Researcher: This site on Endonuclease I from Flavobacteriaceae mixes charged side chains, asparagine-rich loops and hydrophobic helical surface. How does a 68-residue minibinder cover it while making up for the water that polar groups lose?

The target is: MKKSFIVLLSSLFWVISSCAGDSSVTPEKNPPEKENPTPPEKDDDNPDDGGNDDNFFKIPADQIAYYKSVDFSKTGLELKSQLSSLITTTHTQKLSYTPGVWEAIKATDLTPAGNEVYLIYGTPNTKDKPSQTEKYAYTRGKNKNGGNPGNWNREHTYARANGTPNLKNSDSGANTDVHHLRAADVALNNDRGNLKFTDGSGIAQKVNSGWYPGDEWKGDVARMMMYMYLRYPSQCQPKNNAIGSANSIDQNMIDLFLNWNADDPVSDLEKKRNEYHGNKNNTYAQGNRNPFIDNPYLANVIWGGKKAENKWK

The starting binder is: MKKLPREEFARRFDELLDRQERYFDIFMERSRPLMEGSPGQFSWFLDQLEDDLEEKSYEVEEFIRKNA

A model of the two together, with the target as the first chain:
């Protein structure tokens, strides 16, 4: 009798997917059109006016080949368009959700000891949360993956339901794009659910009607959301996954992510993820890179805002 | 080529199904607030349920591939 339950659940899955395919979860209203604010600031206060501005960036030798098609003399939406084309055309492997995304995260997100993965939204100081120690764990056994308490599962930092269309309802590759998929504690992932990112401070938590990812993770989140916007410019707009002021140059962008990108430098974990996926010799590599991990200042060249680190000096 | 004797295959397959049944008992219990929540929470619950069903289906396929 109990084993018939598993077969029945599989049948209910087919019925539920067929019946629940068109859900009006939340009607979304377009905000009023905003005036264009001041132009973005550049990183270089004293540009060389010697006529030909051929190279503002000293791209590291291991990254030069990837960016060779990009004209970095361009700014704003022109640069955004070139980077969007680059990361789309170099996305040569779409991972399966199972096992592909599991295996990619287990390859890239390892602690130095190699037996655990880092958990997004977690904190290294568990003594501040004795009743919540497991939920806010910073790492977990790499093979503790699954959907039940005590495990980690795959956090879509661009929440699937916030996509237009829902990330599950397209062949775009967004649903399995590991540049935005992270290991998360199951209970903490449930607490966030589909909540939009919002500003806050301290540990990861609900703030009013939004989700603050934590001081440790806000830079990671910002760079993942900027990547998703470039890769899926219609489906994964930042304004649909964040609460904050619209960017003056691009009303689909949210200044919150520019602030977080500036305030929280690129981590070693982010670099390792980017190096893995940019190398097609790695079994679960997507082939493409997140440009905002390679140089956070590219966000400023596109959208202005708070000055982030220029890693291509 | 066969990897397990039939009796061992059947015993281990029963163990797999028993683990999956307990998994969904826990999943349904913890998901009750989401099922009874806002439309957004229900949508998130349905996505998690679909993920878990796909995952458990994959586990069965892999068991058969490796051991049959």
């Amino acid at each position: 009798m109990k084993k018939s339950f598993i077969v029945l659940l599989s049948s209910l899955f087919w019925v539920i997917s067929s019946c629940a395919g068109d859900s009006s979860v939340t009607p979304e209203k377009n905000p009023p059109e905003k005036e264009n604010p001041t132009p973005p600031e550049k990183d270089d206060d004293n540009p060389d006016d010697g006529g030909n501005d051929d190279n503002f960036f000293k791209i590291p030798a291991d990254q030069i080949a990837y960016y060779k098609s990009v004209d970095f003399s361009k700014t704003g939406l022109e640069l955004k368009s070139q980077l969007s084309s680059l990361i789309t055309t170099t996305h040569t492997q779409k991972l399966s959700y199972t096992p592909g995304v599991w295996e990619a995260i287990k390859a890239t997100d390892l602690t130095p000891a190699g037996n655990e993965v880092y958990l997004i939204y977690g904190t290294p100081n568990t003594k501040d949360k004795p009743s919540q120690t497991e939920k806010y764990a910073y790492t977990r056994g790499k093979n503790k993956n699954g959907g039940n308490p005590g495990n980690w599962n795959r956090e879509h930092t661009y929440a699937r339901a916030n996509g237009t269309p829902n990330l599950k309802n397209s062949d775009s590759g967004a649903n399995t794009d590991v540049h935005h998929l992270r290991a998360a504690d199951v209970a903490l992932n449930n607490d966030r659910g589909n909540l939009k990112f919002t500003d806050g401070s301290g540990i990861a938590q609900k703030v009013n009607s939004g989700w603050y990812p934590g001081d440790e993770w806000k830079g990671d989140v910002a760079r993942m959301m900027m990547y998703m916007y470039l890769r899926y410019p219609s489906q994964c707009q930042p304004k649909n996954n964040a609460i904050g002021s619209a960017n003056s140059i691009d009303q689909n962008m949210i200044d919150l992510f520019l602030n977080w990108n500036a305030d929280d430098p690129v981590s070693d974990l982010e670099k390792k993820r980017n190096e893995y996926h940019g190398n097609k010799n790695n079994t679960y590599a997507q082939g493409n890179r997140n440009p905002f991990i390679d140089n956070p200042y590219l966000a400023n060249v596109i959208w202005g805002g708070k000055k982030a680190e220029n890693k291509w000096k | 080529m066969k990897k397990l004797p039939r009796e061992e295959f059947a015993r281990r397959f029963d163990e797999l199904l028993d683990r999956q049944e307990r998994y969904f008992d826990i999943f349904m219990e913890r998901s009750r607030p989401l099922m009874e929540g806002s439309p957004g929470q229900f949508s998130w619950f349905l996505d998690q349920l679909e993920d878990d069903l796909e995952e458990k289906s994959y586990e069965v396929e892999e068991f058969i591939r490796k051991n049959a």

Modeller: We can compare mutants with the best design so far, called the reference. All structures and outcomes here are computed predictions about the interface, not measurements.

Researcher: The first mutant changes binder Asp14 to Ile and Glu55 to Asp. Asp14, in helix 1, has no lasting contact. Glu55, in helix 2, hydrogen-bonds to target Thr98 and Trp102 and pairs with Arg154.

Modeller: It ranks far higher and becomes the reference. The shorter Asp55 keeps those polar links, binder Glu54 gains a hydrogen bond to target Thr98's backbone, and Ile14 finds no steady partner. A shorter acid may seat the helix better, but neither replacement is isolated.

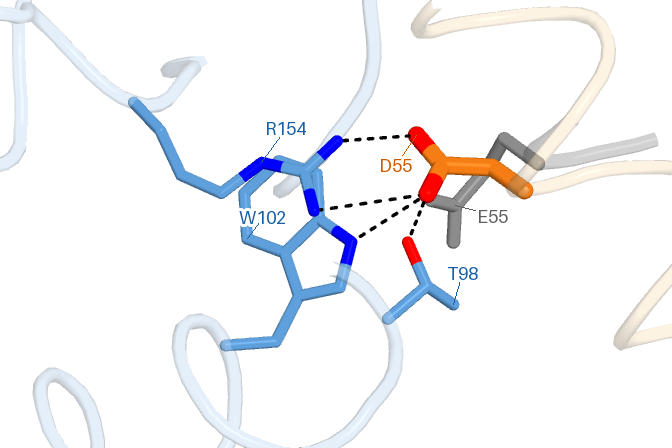
Glu55 to Asp beside target Thr98, Trp102 and Arg154, with the old side chain gray, the new one orange and target residues blue. In every panel, a dashed line is a polar contact in that particular model; the text follows the consensus of the predictions, so the two can differ.

Researcher: What about Glu21 to Leu with Leu49 to Phe? Glu21 rests against target Lys2, while Leu49 has no regular partner.

Modeller: That ranks far lower. Neither new residue holds a contact, the binder shifts, and its Tyr23 loses hydrogen bonds to target Gly147 and Asn148. Removing an acid near lysine may contribute.

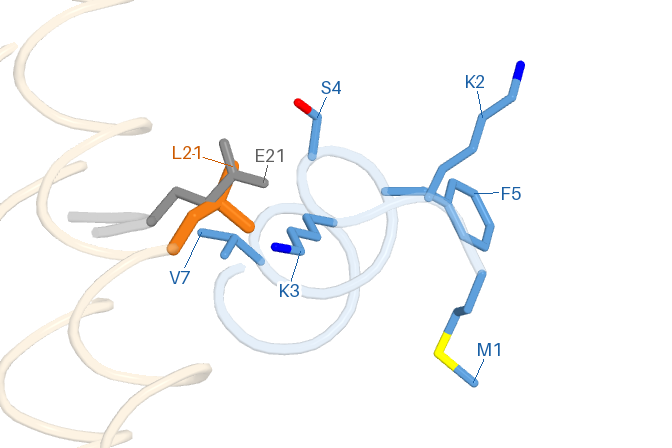
Glu21 to Leu, with target residues including Lys2 and Phe5.

Researcher: And Arg30 to Met with Asp52 to Leu? Arg30 lies against target Pro149, and Asp52 grazes target Gly147.

Modeller: The mutant ranks far lower, and no reliable binding arrangement emerges. Two charges give way to hydrophobic groups, perhaps a poor match for this polar loop.

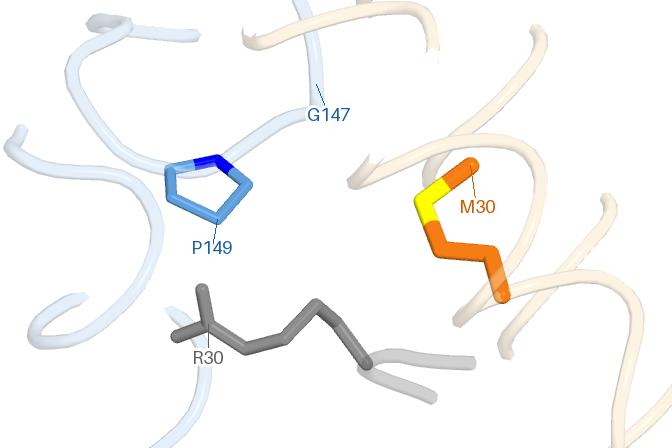
Arg30 to Met, overlaid on the reference pose near target Gly147 and Pro149.

Researcher: Take Ile26 to Tyr with Trp44 to His. Ile26 touches target Asn148. Trp44, in helix 2, covers target Asn189, Asn190, Gly193 and Asn194, hydrogen-bonding to Asn190.

Modeller: This ranks lower. The binder moves, Tyr26 has no steady contact, and His44 keeps the hydrogen bond but loses target Asn194. A smaller, more polar ring may cover the patch less well, though either replacement could be responsible.

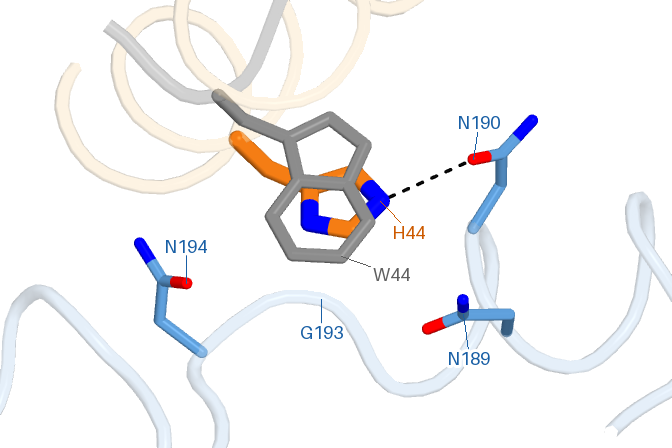
Trp44 to His beside target Asn189, Asn190, Gly193 and Asn194.

Researcher: How about Glu21 to Gln, beside target Lys2, with Asp51 to Leu? Asp51 hydrogen-bonds to target Tyr97 and forms a salt bridge with Arg160.

Modeller: The pair ranks lower. Gln21 loses the lysine contact, and Leu51 touches both old partners without either polar bond. Binder Asp47 and Glu50 pair with target Arg160 in a shifted pose, apparently without making up for the losses.

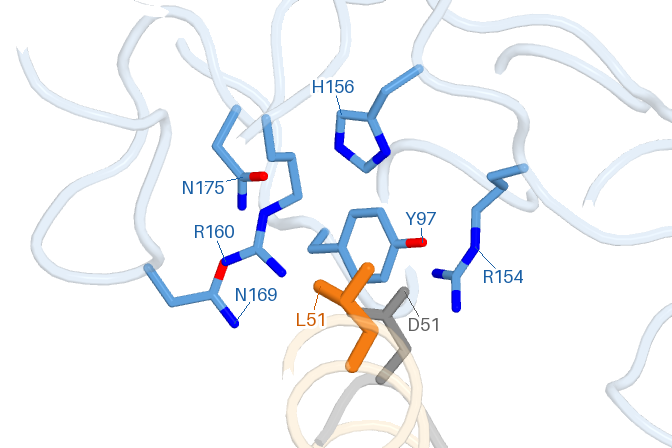
Asp51 to Leu among target residues including Tyr97, Arg154 and Arg160.

Researcher: Suppose Asp51 to Val comes with Asp47 to Tyr. Both aspartates contact target Arg160, and Asp47 pairs with target Lys168.

Modeller: It ranks far lower, with no dependable placement on the target. The likely cost is removing two acids that face positive charges, although the new shapes could also interfere.

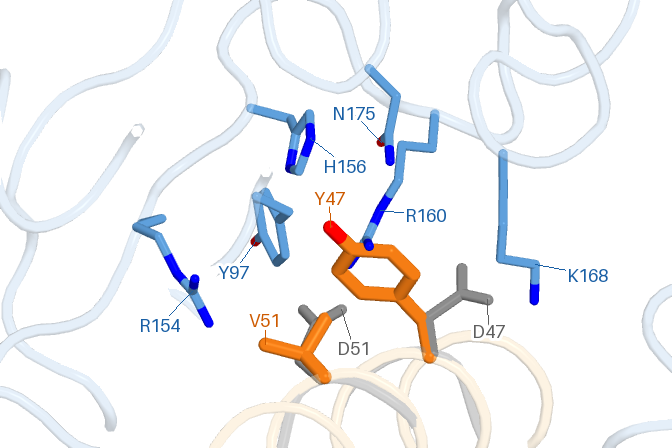
Asp47 to Tyr and Asp51 to Val, overlaid on the reference pose near target Tyr97, Arg160 and Lys168.

Researcher: What of Trp44 to Ser with Tyr58 to Trp? Trp44 covers the target's Asn190 patch, and Tyr58 sits against target Thr98 and Pro99.

Modeller: Together they rank far lower, and the pose changes. Trp58 keeps both partners, whereas Ser44 reaches only target Gly193. Lost coverage at 44 is a plausible cause, but the larger ring at 58 may share the blame.

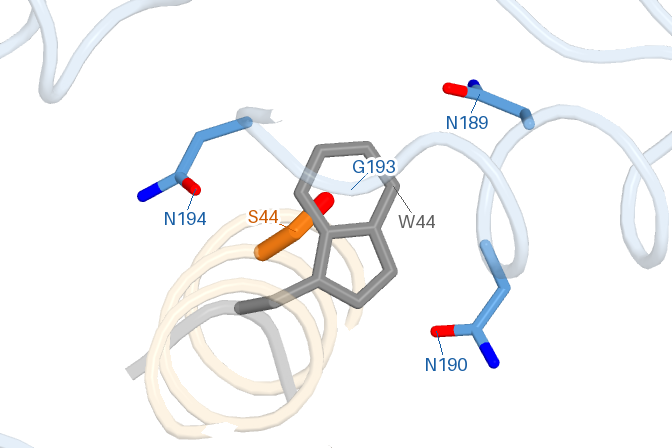
Trp44 to Ser, with target Asn189, Asn190, Gly193 and Asn194.

Researcher: And Leu34 to Gln with Tyr58 to Leu? Leu34 only brushes target Asn190, while Tyr58 leans on target Thr98 and Pro99.

Modeller: This mutant ranks far lower. The binder repositions, and Gln34 hydrogen-bonds to target Asn190's backbone, but Leu58 loses the proline and scarcely reaches the threonine. Aromatic rings often stack well on proline, so the missing ring may matter.

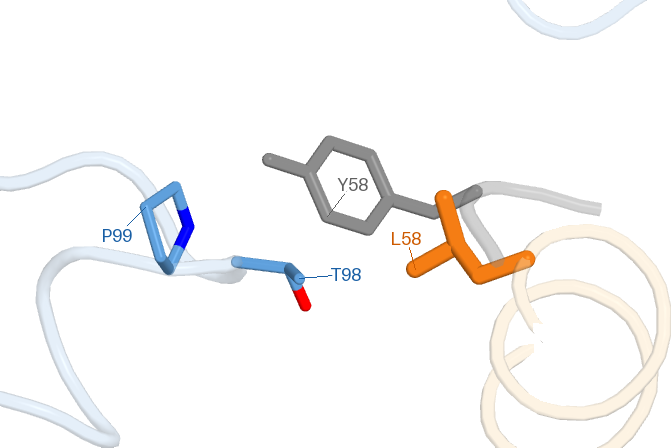
Tyr58 to Leu beside target Thr98 and Pro99.

Researcher: What does Gly40 to Ile do alone? This helix 2 glycine makes only glancing contact with target Asn194.

Modeller: It ranks far lower, and the binder's placement becomes uncertain. That faint contact doesn't explain the drop. Glycine may permit a backbone shape or close approach that branched isoleucine prevents.

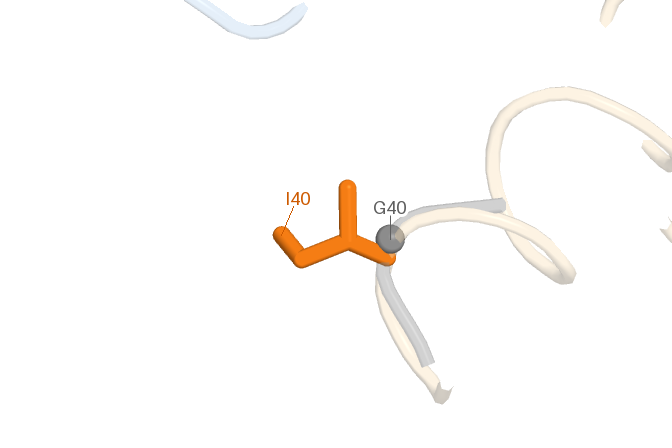
Gly40 to Ile, overlaid on the reference pose, with no target residue near enough to draw.

Researcher: And Tyr23 to Glu, in helix 1? Tyr23 lies against target Gly147 and Asn148, hydrogen-bonding to the glycine's backbone and, through its own backbone, to the asparagine.

Modeller: It ranks higher, so Glu23 joins Ile14 and Asp55 in the reference. Of those contacts, only the backbone bond to target Asn148 remains. Binder Trp44 and Glu54 also lose touch with target Asn194 and Tyr97, respectively. The contacts don't explain the gain, but the ring appears dispensable.

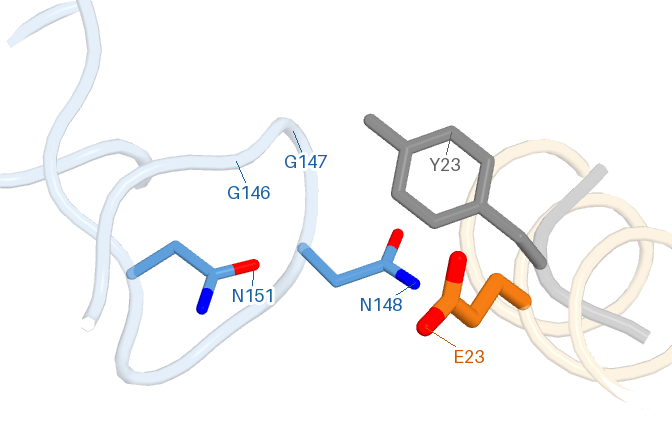
Tyr23 to Glu near target Gly146, Gly147, Asn148 and Asn151.

Researcher: Consider Glu21 to Met with Asp55 to Ile. Glu21 still touches target Lys2, and Asp55 links to target Thr98, Trp102 and Arg154.

Modeller: The combination ranks far lower and yields no trustworthy pose. Isoleucine's side chain can supply neither hydrogen bonds nor a salt bridge, a likely penalty. Still, every mutant replacing Glu21 also falls, always with a second replacement.

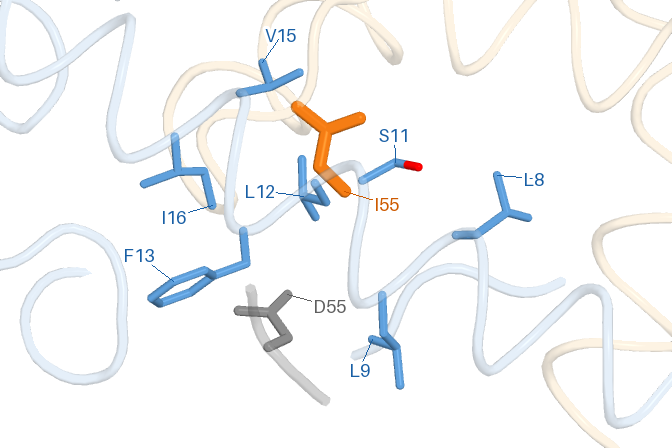
Asp55 to Ile, overlaid on the reference pose, with target residues including Leu8, Leu9, Leu12 and Ile16.

Researcher: What about Trp44 to Tyr? Trp44 now covers target Asn189, Asn190 and Gly193, hydrogen-bonding to Asn190.

Modeller: It ranks about the same, so the reference stays. Tyr44 keeps those contacts, reaches target Asn194 and adds hydrogen bonding to Asn189. Aromatic coverage seems to count for more here than extra polar bonds.

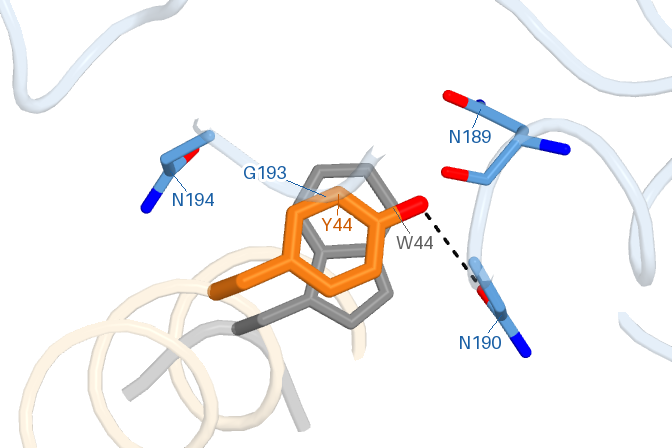
Trp44 to Tyr against target Asn189, Asn190, Gly193 and Asn194.

Researcher: And Phe27 to Lys? The backbone of Phe27, in helix 1, hydrogen-bonds to target Asn148.

Modeller: The ranking hardly moves, and Phe27 is kept. Lys27 bonds to target Gly147's backbone instead, while binder Ile26 trades target Asn148 for Pro149. These exchanges may roughly cancel.

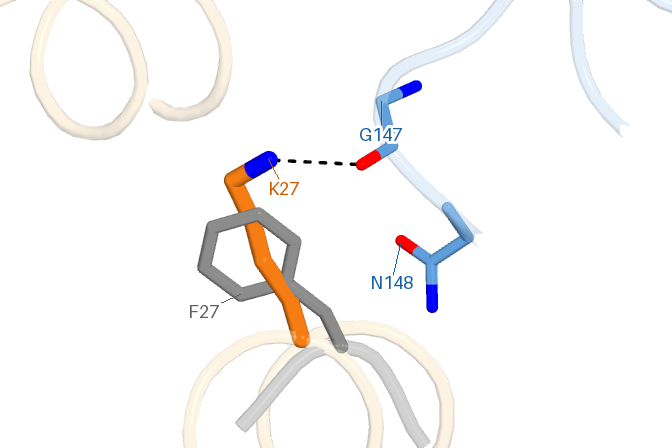
Phe27 to Lys beside target Gly147 and Asn148.

Researcher: How does Ile14 to Asp with Asp52 to Val fare? Ile14 has no steady partner, and Asp52 just skims target Gly147.

Modeller: It ranks about level and isn't carried forward. Asp14 forms a salt bridge with target Lys2, and Val52 remains peripheral. This hints that Asp55 drives the first mutant's gain, though the changes at 23 and 52 cloud the comparison.

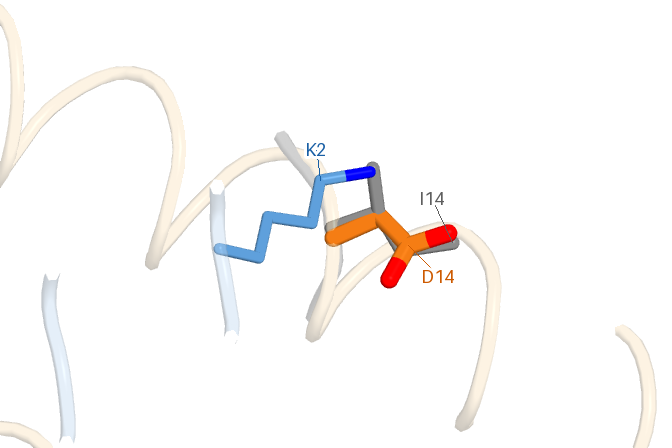
Ile14 to Asp beside target Lys2.

Researcher: And Ser31 to Asn with Trp44 to Phe? Ser31 holds no contact, while Trp44 covers the target's Asn190 patch and hydrogen-bonds there.

Modeller: The rank is essentially unchanged, and the reference stands. Phe44 covers the patch without that hydrogen bond, and Asn31 makes one to target Asn190. A plain aromatic ring may suffice, unless Asn31 is compensating.

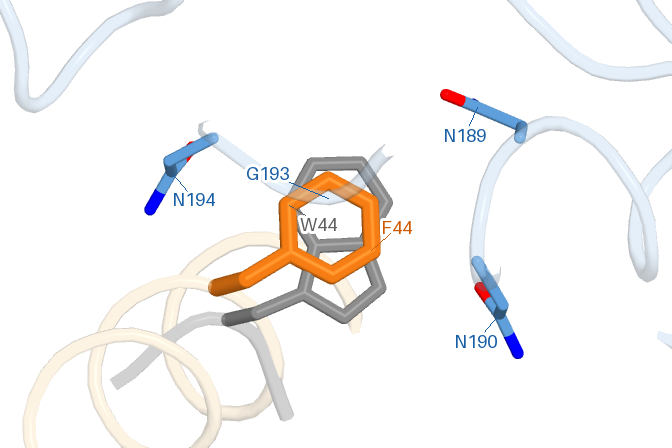
Trp44 to Phe, with target Asn189, Asn190, Gly193 and Asn194.

Researcher: Which design is best overall?

Modeller: The one carrying Asp14 to Ile, Tyr23 to Glu and Glu55 to Asp. It ranks far higher than the start, with a confidently predicted interface.

Its sequence is: MKKLPREEFARRFIELLDRQEREFDIFMERSRPLMEGSPGQFSWFLDQLEDDLEDKSYEVEEFIRKNA

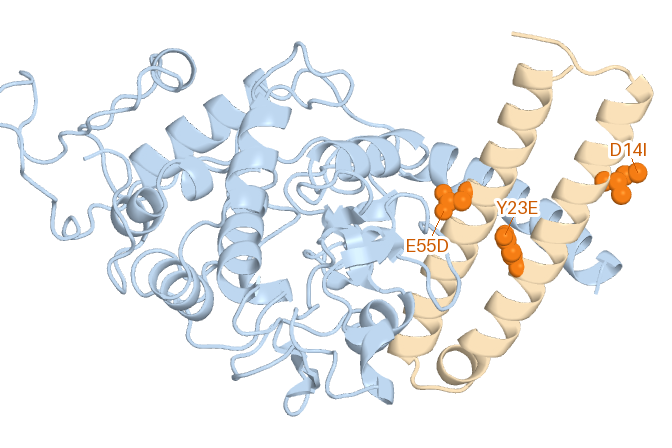
The whole final complex, with the target pale blue, the binder pale orange and side chains differing from the start as orange spheres.

Researcher: So what does this target want from a binder?

Modeller: The predictions favor acids along helix 2: Asp47 and Glu50 for target Lys168, Asp51 for target Tyr97 and Arg160, Glu54 for target Thr98, and a short Asp55 for target Thr98, Trp102 and Arg154. They favor aromatic rings flanking those acids, with Trp, Tyr or possibly Phe at 44 over target Asn190, and Tyr58 against target Pro99. Binder Phe24 and Leu53 supply hydrophobic contact with target Phe5, Leu8 and Leu9. In helix 1, Glu is preferred to Tyr at 23, and Lys is tolerated at 27.

They argue against crowding position 40 with isoleucine in place of glycine. Less certainly, because those replacements come in pairs, they disfavor hydrophobic residues at 47, 51 or 55, small residues at 44, losing the ring at 58, and giving up Glu21 or Arg30.